# Mutating a minibinder against a DUF6527 family protein

A tryptophan on a helix near the C-terminus marks this site on the target, a DUF6527 family protein from Amycolatopsis.

Target sequence: MRTTITHKFVETVPDHVEDGIVYVSLTYATAVHRCCCGCGHEVVTPLHPKQWSITFNGEAISLSPSIGNWSFACRSHYWIRAGHIHTARTYTRAEITHLRADDQVLLDQHYAHRPQRPPDDPTESSPKWRGGIKAWFQRLRRP

Starting minibinder: PPGKWQLIIALDFKKGEVHVKAYDPKGNFRSSEVFKADPNDILEHFRIADALLKEAFEVLGLNQTFTLEPLQ

Backbone model:
Amino acid sequence: MRTTITHKFVETVPDHVEDGIVYVSLTYATAVHRCCCGCGHEVVTPLHPKQWSITFNGEAISLSPSIGNWSFACRSHYWIRAGHIHTARTYTRAEITHLRADDQVLLDQHYAHRPQRPPDDPTESSPKWRGGIKAWFQRLRRP
Amino acid sequence: PPGKWQLIIALDFKKGEVHVKAYDPKGNFRSSEVFKADPNDILEHFRIADALLKEAFEVLGLNQTFTLEPLQ
Repeated sequence: MRTTITHKFVETVPDHVEDGIVYVSLTYATAVHRCCCGCGHEVVTPLHPKQWSITFNGEAISLSPSIGNWSFACRSHYWIRAGHIHTARTYTRAEITHLRADDQVLLDQHYAHRPQRPPDDPTESSPKWRGGIKAWFQRLRRP
Repeated sequence: PPGKWQLIIALDFKKGEVHVKAYDPKGNFRSSEVFKADPNDILEHFRIADALLKEAFEVLGLNQTFTLEPLQ
């Protein structure tokens, strides 16, 4: 069981996910890491607004709620909080069955909304908000 | 500590809005803004949030504190 994890903010998750790193793509609303138990499976966490949240405290990432890998042979369940891994309680078989059904509902909701459109089309004009973001930060830096 | 800004970014998918609030290193509120996204384009909301974070890292430096959450 890994006890710590680092992060990388990326545009797209790489084909090879390194162990010990949570890759966070806000562009695709997804975080990916290798299971902290050491089994090697990739864990995909959709950052859907009503199911998951992410906090960055300036140094490390926290994900909420806990991560439950009940479809994996390891059945690992843990929290990622400020770059530390905390093991969650063991669930009974009945609890796992209910949680897998709930997970399927959440995944179905996320995939119904996740990538209806690819990242920015390079032939499109820049969205208006890009200039507004730059201008807003310039105003923040003024005395 | 100096250079430790806080950003709170909130996504409102019903209105198609991304809200941002900035607090300076002393914890004082400095400014807020609302950026418009297509309400039917969930990924555009996240692209705006990503652009805000990238600009914050570039302009305000590394190690700033932020929170990303739904407004709902």

That tryptophan is target W136, and the binder has one helix and four strands. All structures and binding effects here are computed rather than measured, and may be mistaken. Each design is built from, and compared with, the best design so far.

## D41N, F46E, V59A

How do these mutations affect the starting design?

They are predicted to weaken binding and are dropped. On the binder's helix, F46 originally touches target A29 and V59 touches target F137 and R141, while loop residue D41 has no steady partner. The variant cannot be placed reliably, but lost hydrophobic surface may matter.

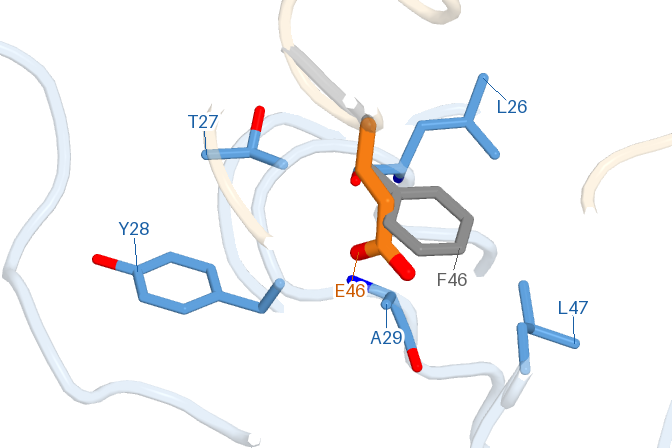
F46E near target L26, A29 and L47, with the old side chain gray, the new one orange and the target's residues blue. In every panel, a dashed line is a polar contact in that particular model; a bond that most other predictions lack is treated as absent in the text.

## I48L, F57M, T65V

What follows from three nonpolar replacements?

The modelled interaction gets much stronger, and all three are carried forward. In the helix, L48 keeps target W129 and adds I133, while M57 gives up target F9 and F56. Strand residue V65 still meets target N57. Binder L11 and F46 both gain target W52, suggesting a closer fit, though no single mutation can take the credit.

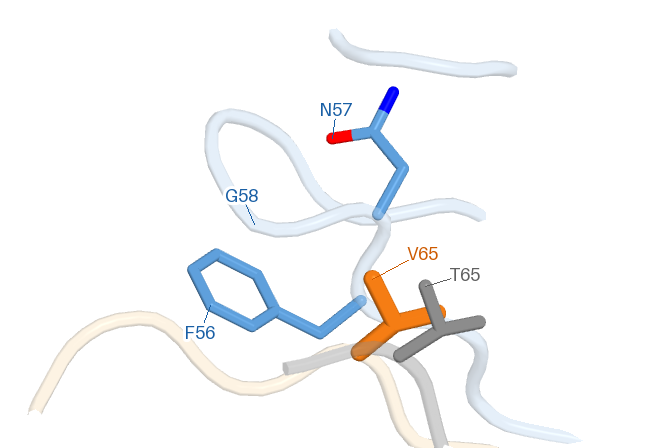
T65V beside target F56, N57 and G58.

## L7V, I42H, D50H

Do two helix histidines and a smaller strand residue help?

No, this design is predicted to bind far worse. H50 removes a negative charge near target E11, but binder K54 loses its salt bridge to that glutamate, perhaps outweighing the relief. H42 loses a faint contact with target P49, and V7 still grazes target F137.

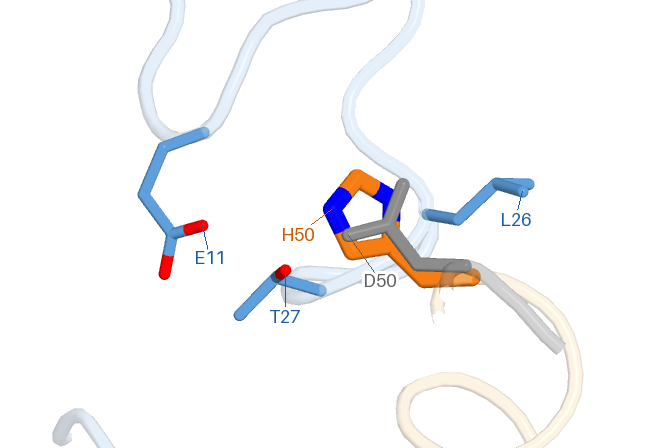
D50H with target E11, L26 and T27.

## A22I, D50L, F66M

How do these hydrophobic substitutions fare?

Predicted binding weakens sharply, leaving no dependable pose. Small A22 normally sits against target W136 and L140, where isoleucine may not fit. The design also replaces the strand ring touching target F9 and F56, and the helix aspartate beside target L26.

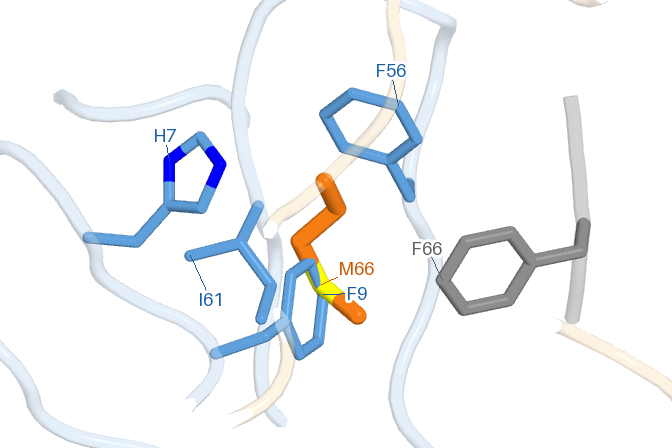
F66M near target F9 and F56.

## F13Y, E44K, L48A

What do an added hydroxyl, a reversed charge and a shortened side chain do?

They are predicted to weaken binding greatly, and the new contacts are uncertain. Beforehand, loop residue F13 touches target P49, E44 hydrogen-bonds to target W129, and L48 covers target W129 and I133. Both helix mutations could loosen the hold on that tryptophan.

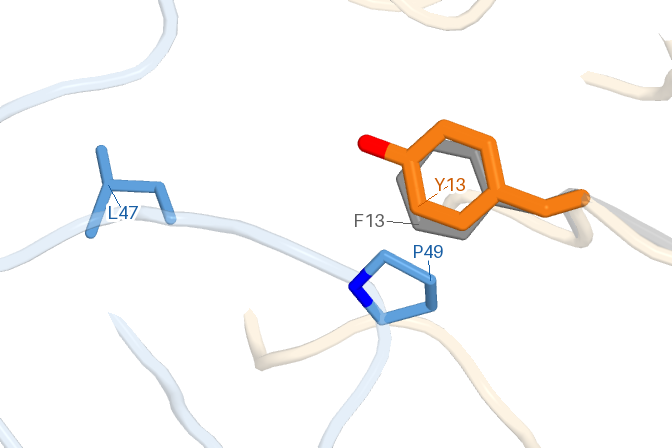
F13Y beside target L47 and P49.

## K36R, R47H, L52Y

Does this combination change the interaction?

Yes, it becomes far weaker in the model, with no trustworthy placement. K36 formerly grazes target W129, and R47 touches target P119. Helix residue L52 rests on target I133, where a bulkier, more polar tyrosine may fit poorly.

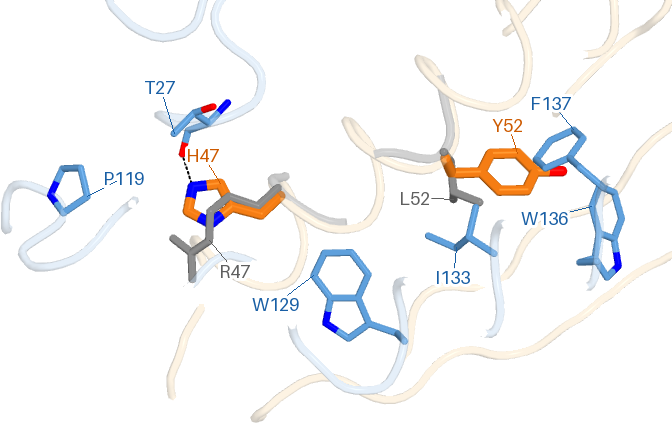
R47H and L52Y with target P119, W129 and I133.

## L48R, L60D, L68F

What happens when three leucines are replaced?

The binder shifts and is predicted to bind much worse. R48 loses target W129 and I133, and D60 only brushes target F137 and R141, suggesting that charges suit this greasy helix face poorly. F68 moves to target H48 and S53, losing its backbone hydrogen bond with target I54.

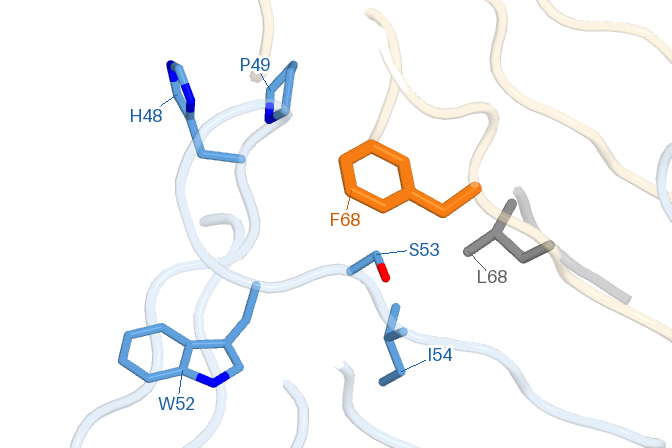
L68F among target H48, W52, S53 and I54.

## F13W, F46L

Can one phenylalanine grow while another shrinks?

Doing so is predicted to weaken binding severely. Loop residue F13 normally meets target P49, while helix residue F46 nestles among target L26, A29, L47 and W52. Leucine may underfill that patch, but no reliable pose confirms it.

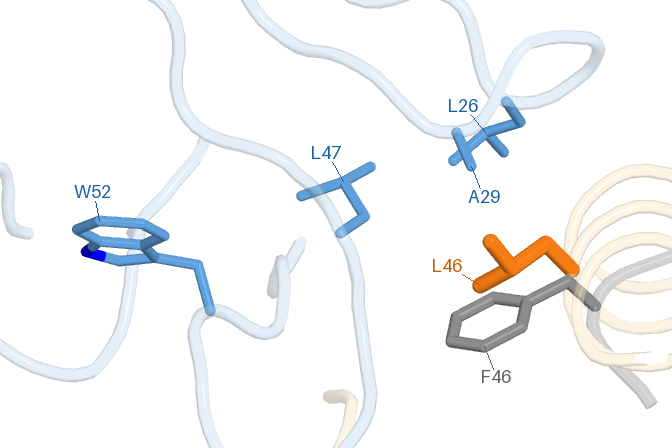
F46L with target L26, A29, L47 and W52.

## D50Q, E55Q, T67A

What comes of neutralizing two helix acids and removing a strand hydroxyl?

The modelled interaction gets much weaker, and the pose moves. Q50 only grazes target L26 and T27, Q55 loses target K134, and A67 loses the hydrogen bond to target T55. Binder K54's salt bridge also disappears, so lost polar pairings are a plausible cause.

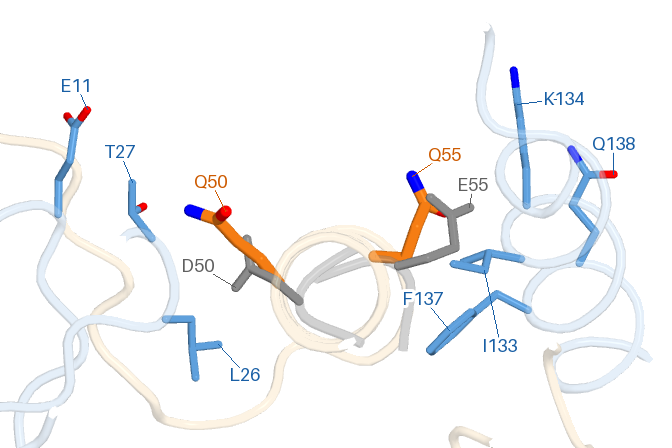
E55Q and D50Q near target E11, L26 and K134.

## S32I, L48Q, E55Q

How does a strand isoleucine combine with two helix glutamines?

Binding is expected to be far weaker, and the pose is unresolved. S32 previously just brushes target W136. The glutamines may matter more, placing a polar group against target W129 and I133 and removing the charge beside target K134.

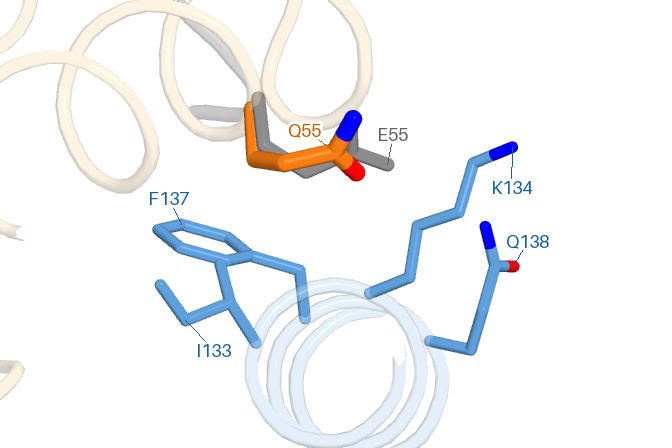
E55Q with target I133, K134 and F137.

## K54E, L60Y

What if the helix takes a charge reversal and a new ring?

It is predicted to bind much worse. Y60 retains the contact with target F137, but E54 loses the salt bridge to target E11 and barely reaches target R130. The broken charge pair seems the likelier cause.

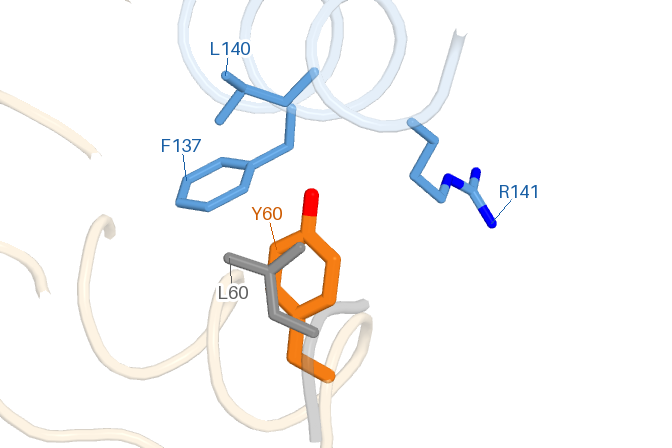
L60Y beside target F137, L140 and R141.

## F13Y, R47L, F66V

How do these loop, helix and strand mutations add up?

Modelled binding falls steeply as the binder shifts. Y13 barely reaches target P49, and L47 trades target P119 for W129. V66 keeps its backbone hydrogen bond but no longer packs against target F9 and F56. Their separate effects are unclear.

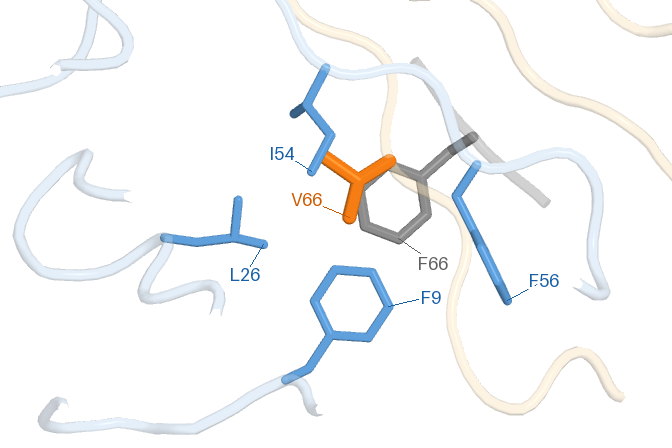
F66V near target F9 and F56.

## I42F, F46L, A56V

Can hydrophobic bulk be redistributed along the helix?

This arrangement is predicted to bind far worse and has no convincing pose. I42 originally skims target P49, and A56 lies against target F137, where valine could crowd. F46L again accompanies a large loss, hinting that the patch around target W52 prefers a ring.

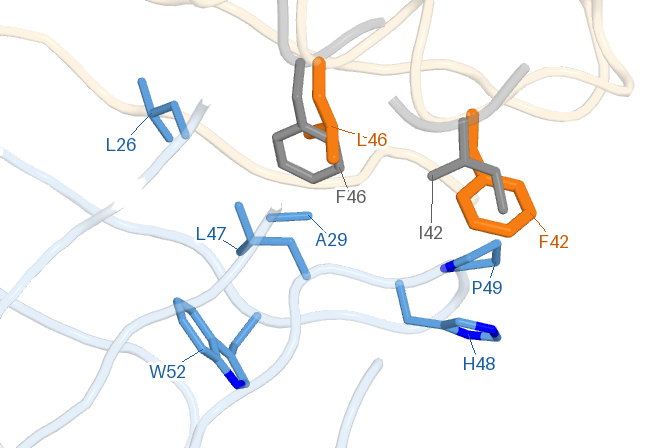
F46L and I42F with target L47, P49 and W52.

## R47E, A51R, L68F

What do altered helix charges and a larger strand residue bring?

They bring much weaker predicted binding, with contacts too uncertain to read. R47 formerly touches target P119. Arginine may be too large for A51's place against target W129, and phenylalanine may disturb L68's fit against target L26 and W52.

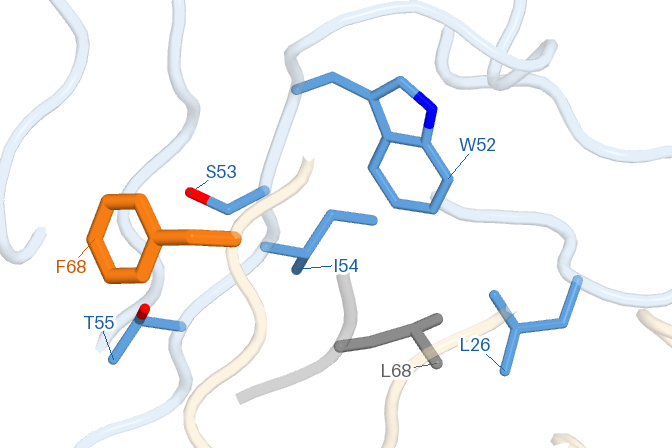
L68F near target L26, W52 and I54.

## S31D, L43P, V65L

How does a helix proline fare alongside two strand mutations?

The modelled interaction weakens greatly. D31 and L65 preserve contacts with target W136 and N57, respectively. P43 trades target Y28 and P115 for P118, and binder F46 loses target L47, so proline may distort the start of the helix.

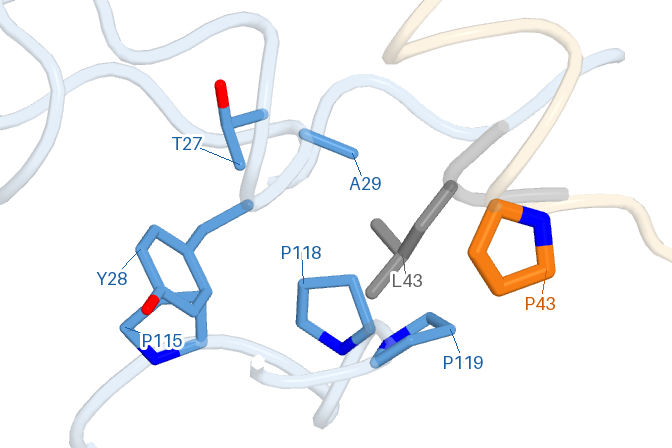
L43P among target Y28, P115 and P118.

## A10L, V20T

Do these mutations in the first two strands matter?

Yes, they are predicted to strengthen binding, and both are kept. Position 10 still has no steady target contact, and T20 touches target W136 as valine does. Binder L53 and M57 gain target F9, while F66 and L60 lose packing contacts. Subtle repacking is possible, but the contacts do not clearly explain the gain.

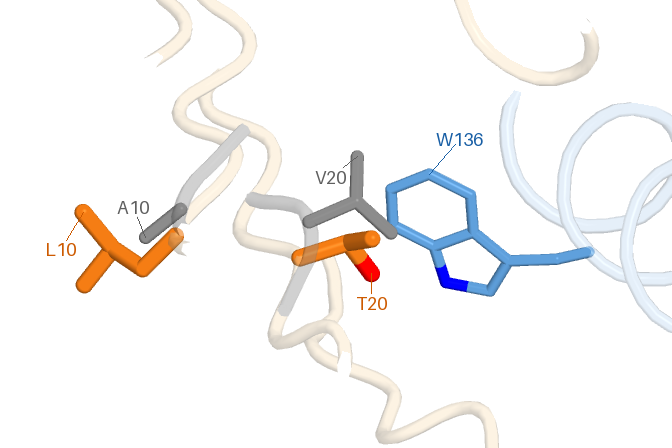
V20T and A10L with target W136.

## L48I, L62K, E69R

What results from restoring an isoleucine and adding two basic residues?

The design is predicted to bind better, and all three carry forward. I48 keeps target W129 but loses I133, and strand residue R69 still meets target S53. Loop residue K62 reaches target E59 as well as G58, so charge attraction may help, although no salt bridge appears.

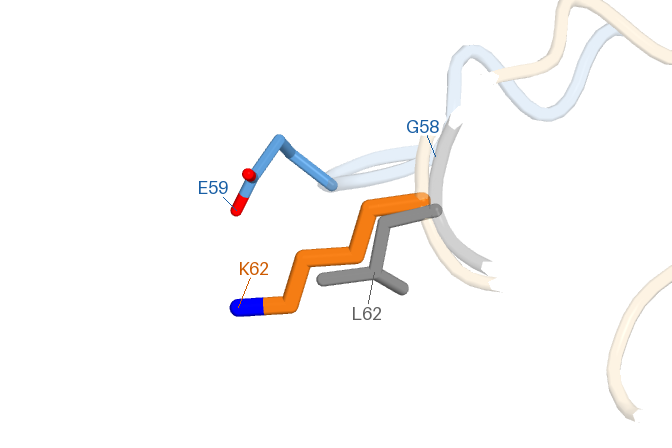
L62K beside target G58 and E59.

## L52F, F66Y, L68F

What is the effect of three larger, aromatic side chains?

They are predicted to weaken binding greatly, and are dropped. F52 adds target F137, Y66 adds packing on target F56, and F68 on target I54. However, binder L7, F13 and T20 lose target F137, P49 and W136, respectively. The extra bulk may pry other contacts apart.

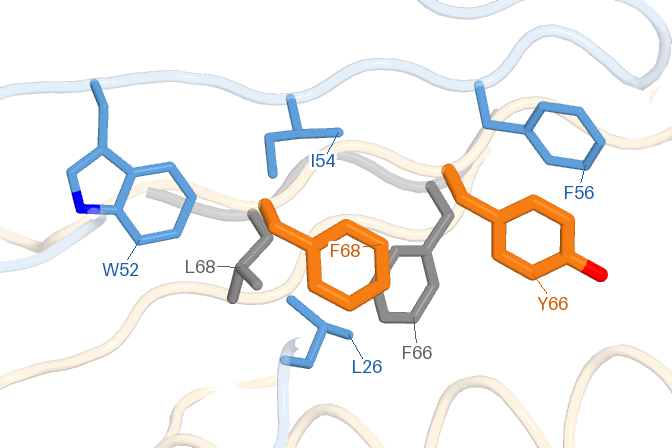
L68F and F66Y with target W52, I54 and F56.

## What the predictions favor

The best design overall carries A10L, V20T, F57M, L62K, T65V and E69R, and is predicted to bind far better than the start.

Final sequence: PPGKWQLIILLDFKKGEVHTKAYDPKGNFRSSEVFKADPNDILEHFRIADALLKEAMEVLGKNQVFTLRPLQ

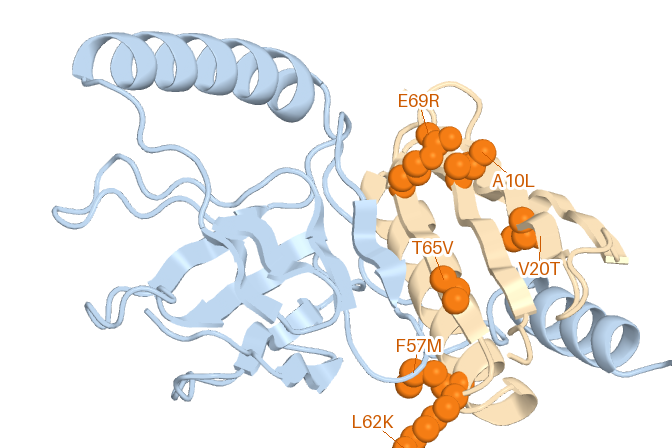
The final complex, with the target pale blue, the binder pale orange and side chains that differ from the start as orange spheres.

Because the mutations come in groups, preferences at single positions are inferences. The predictions favor a mostly nonpolar binder face against target W129, I133, W136 and F137: isoleucine or leucine at 48, leucine at 52, and alanines at 22, 51 and 56. Binder F46 supplies a ring beside target W52, while F66 and L68 pair through their backbones with target F56 and I54.

Around this core, the predictions favor complementary charges, with binder K54, E55 and K62 near target E11, K134 and E59, respectively. They argue against polar residues at binder positions 46 and 48, proline at 43, an acid at 54, and larger aromatics at 13, 52 and 68.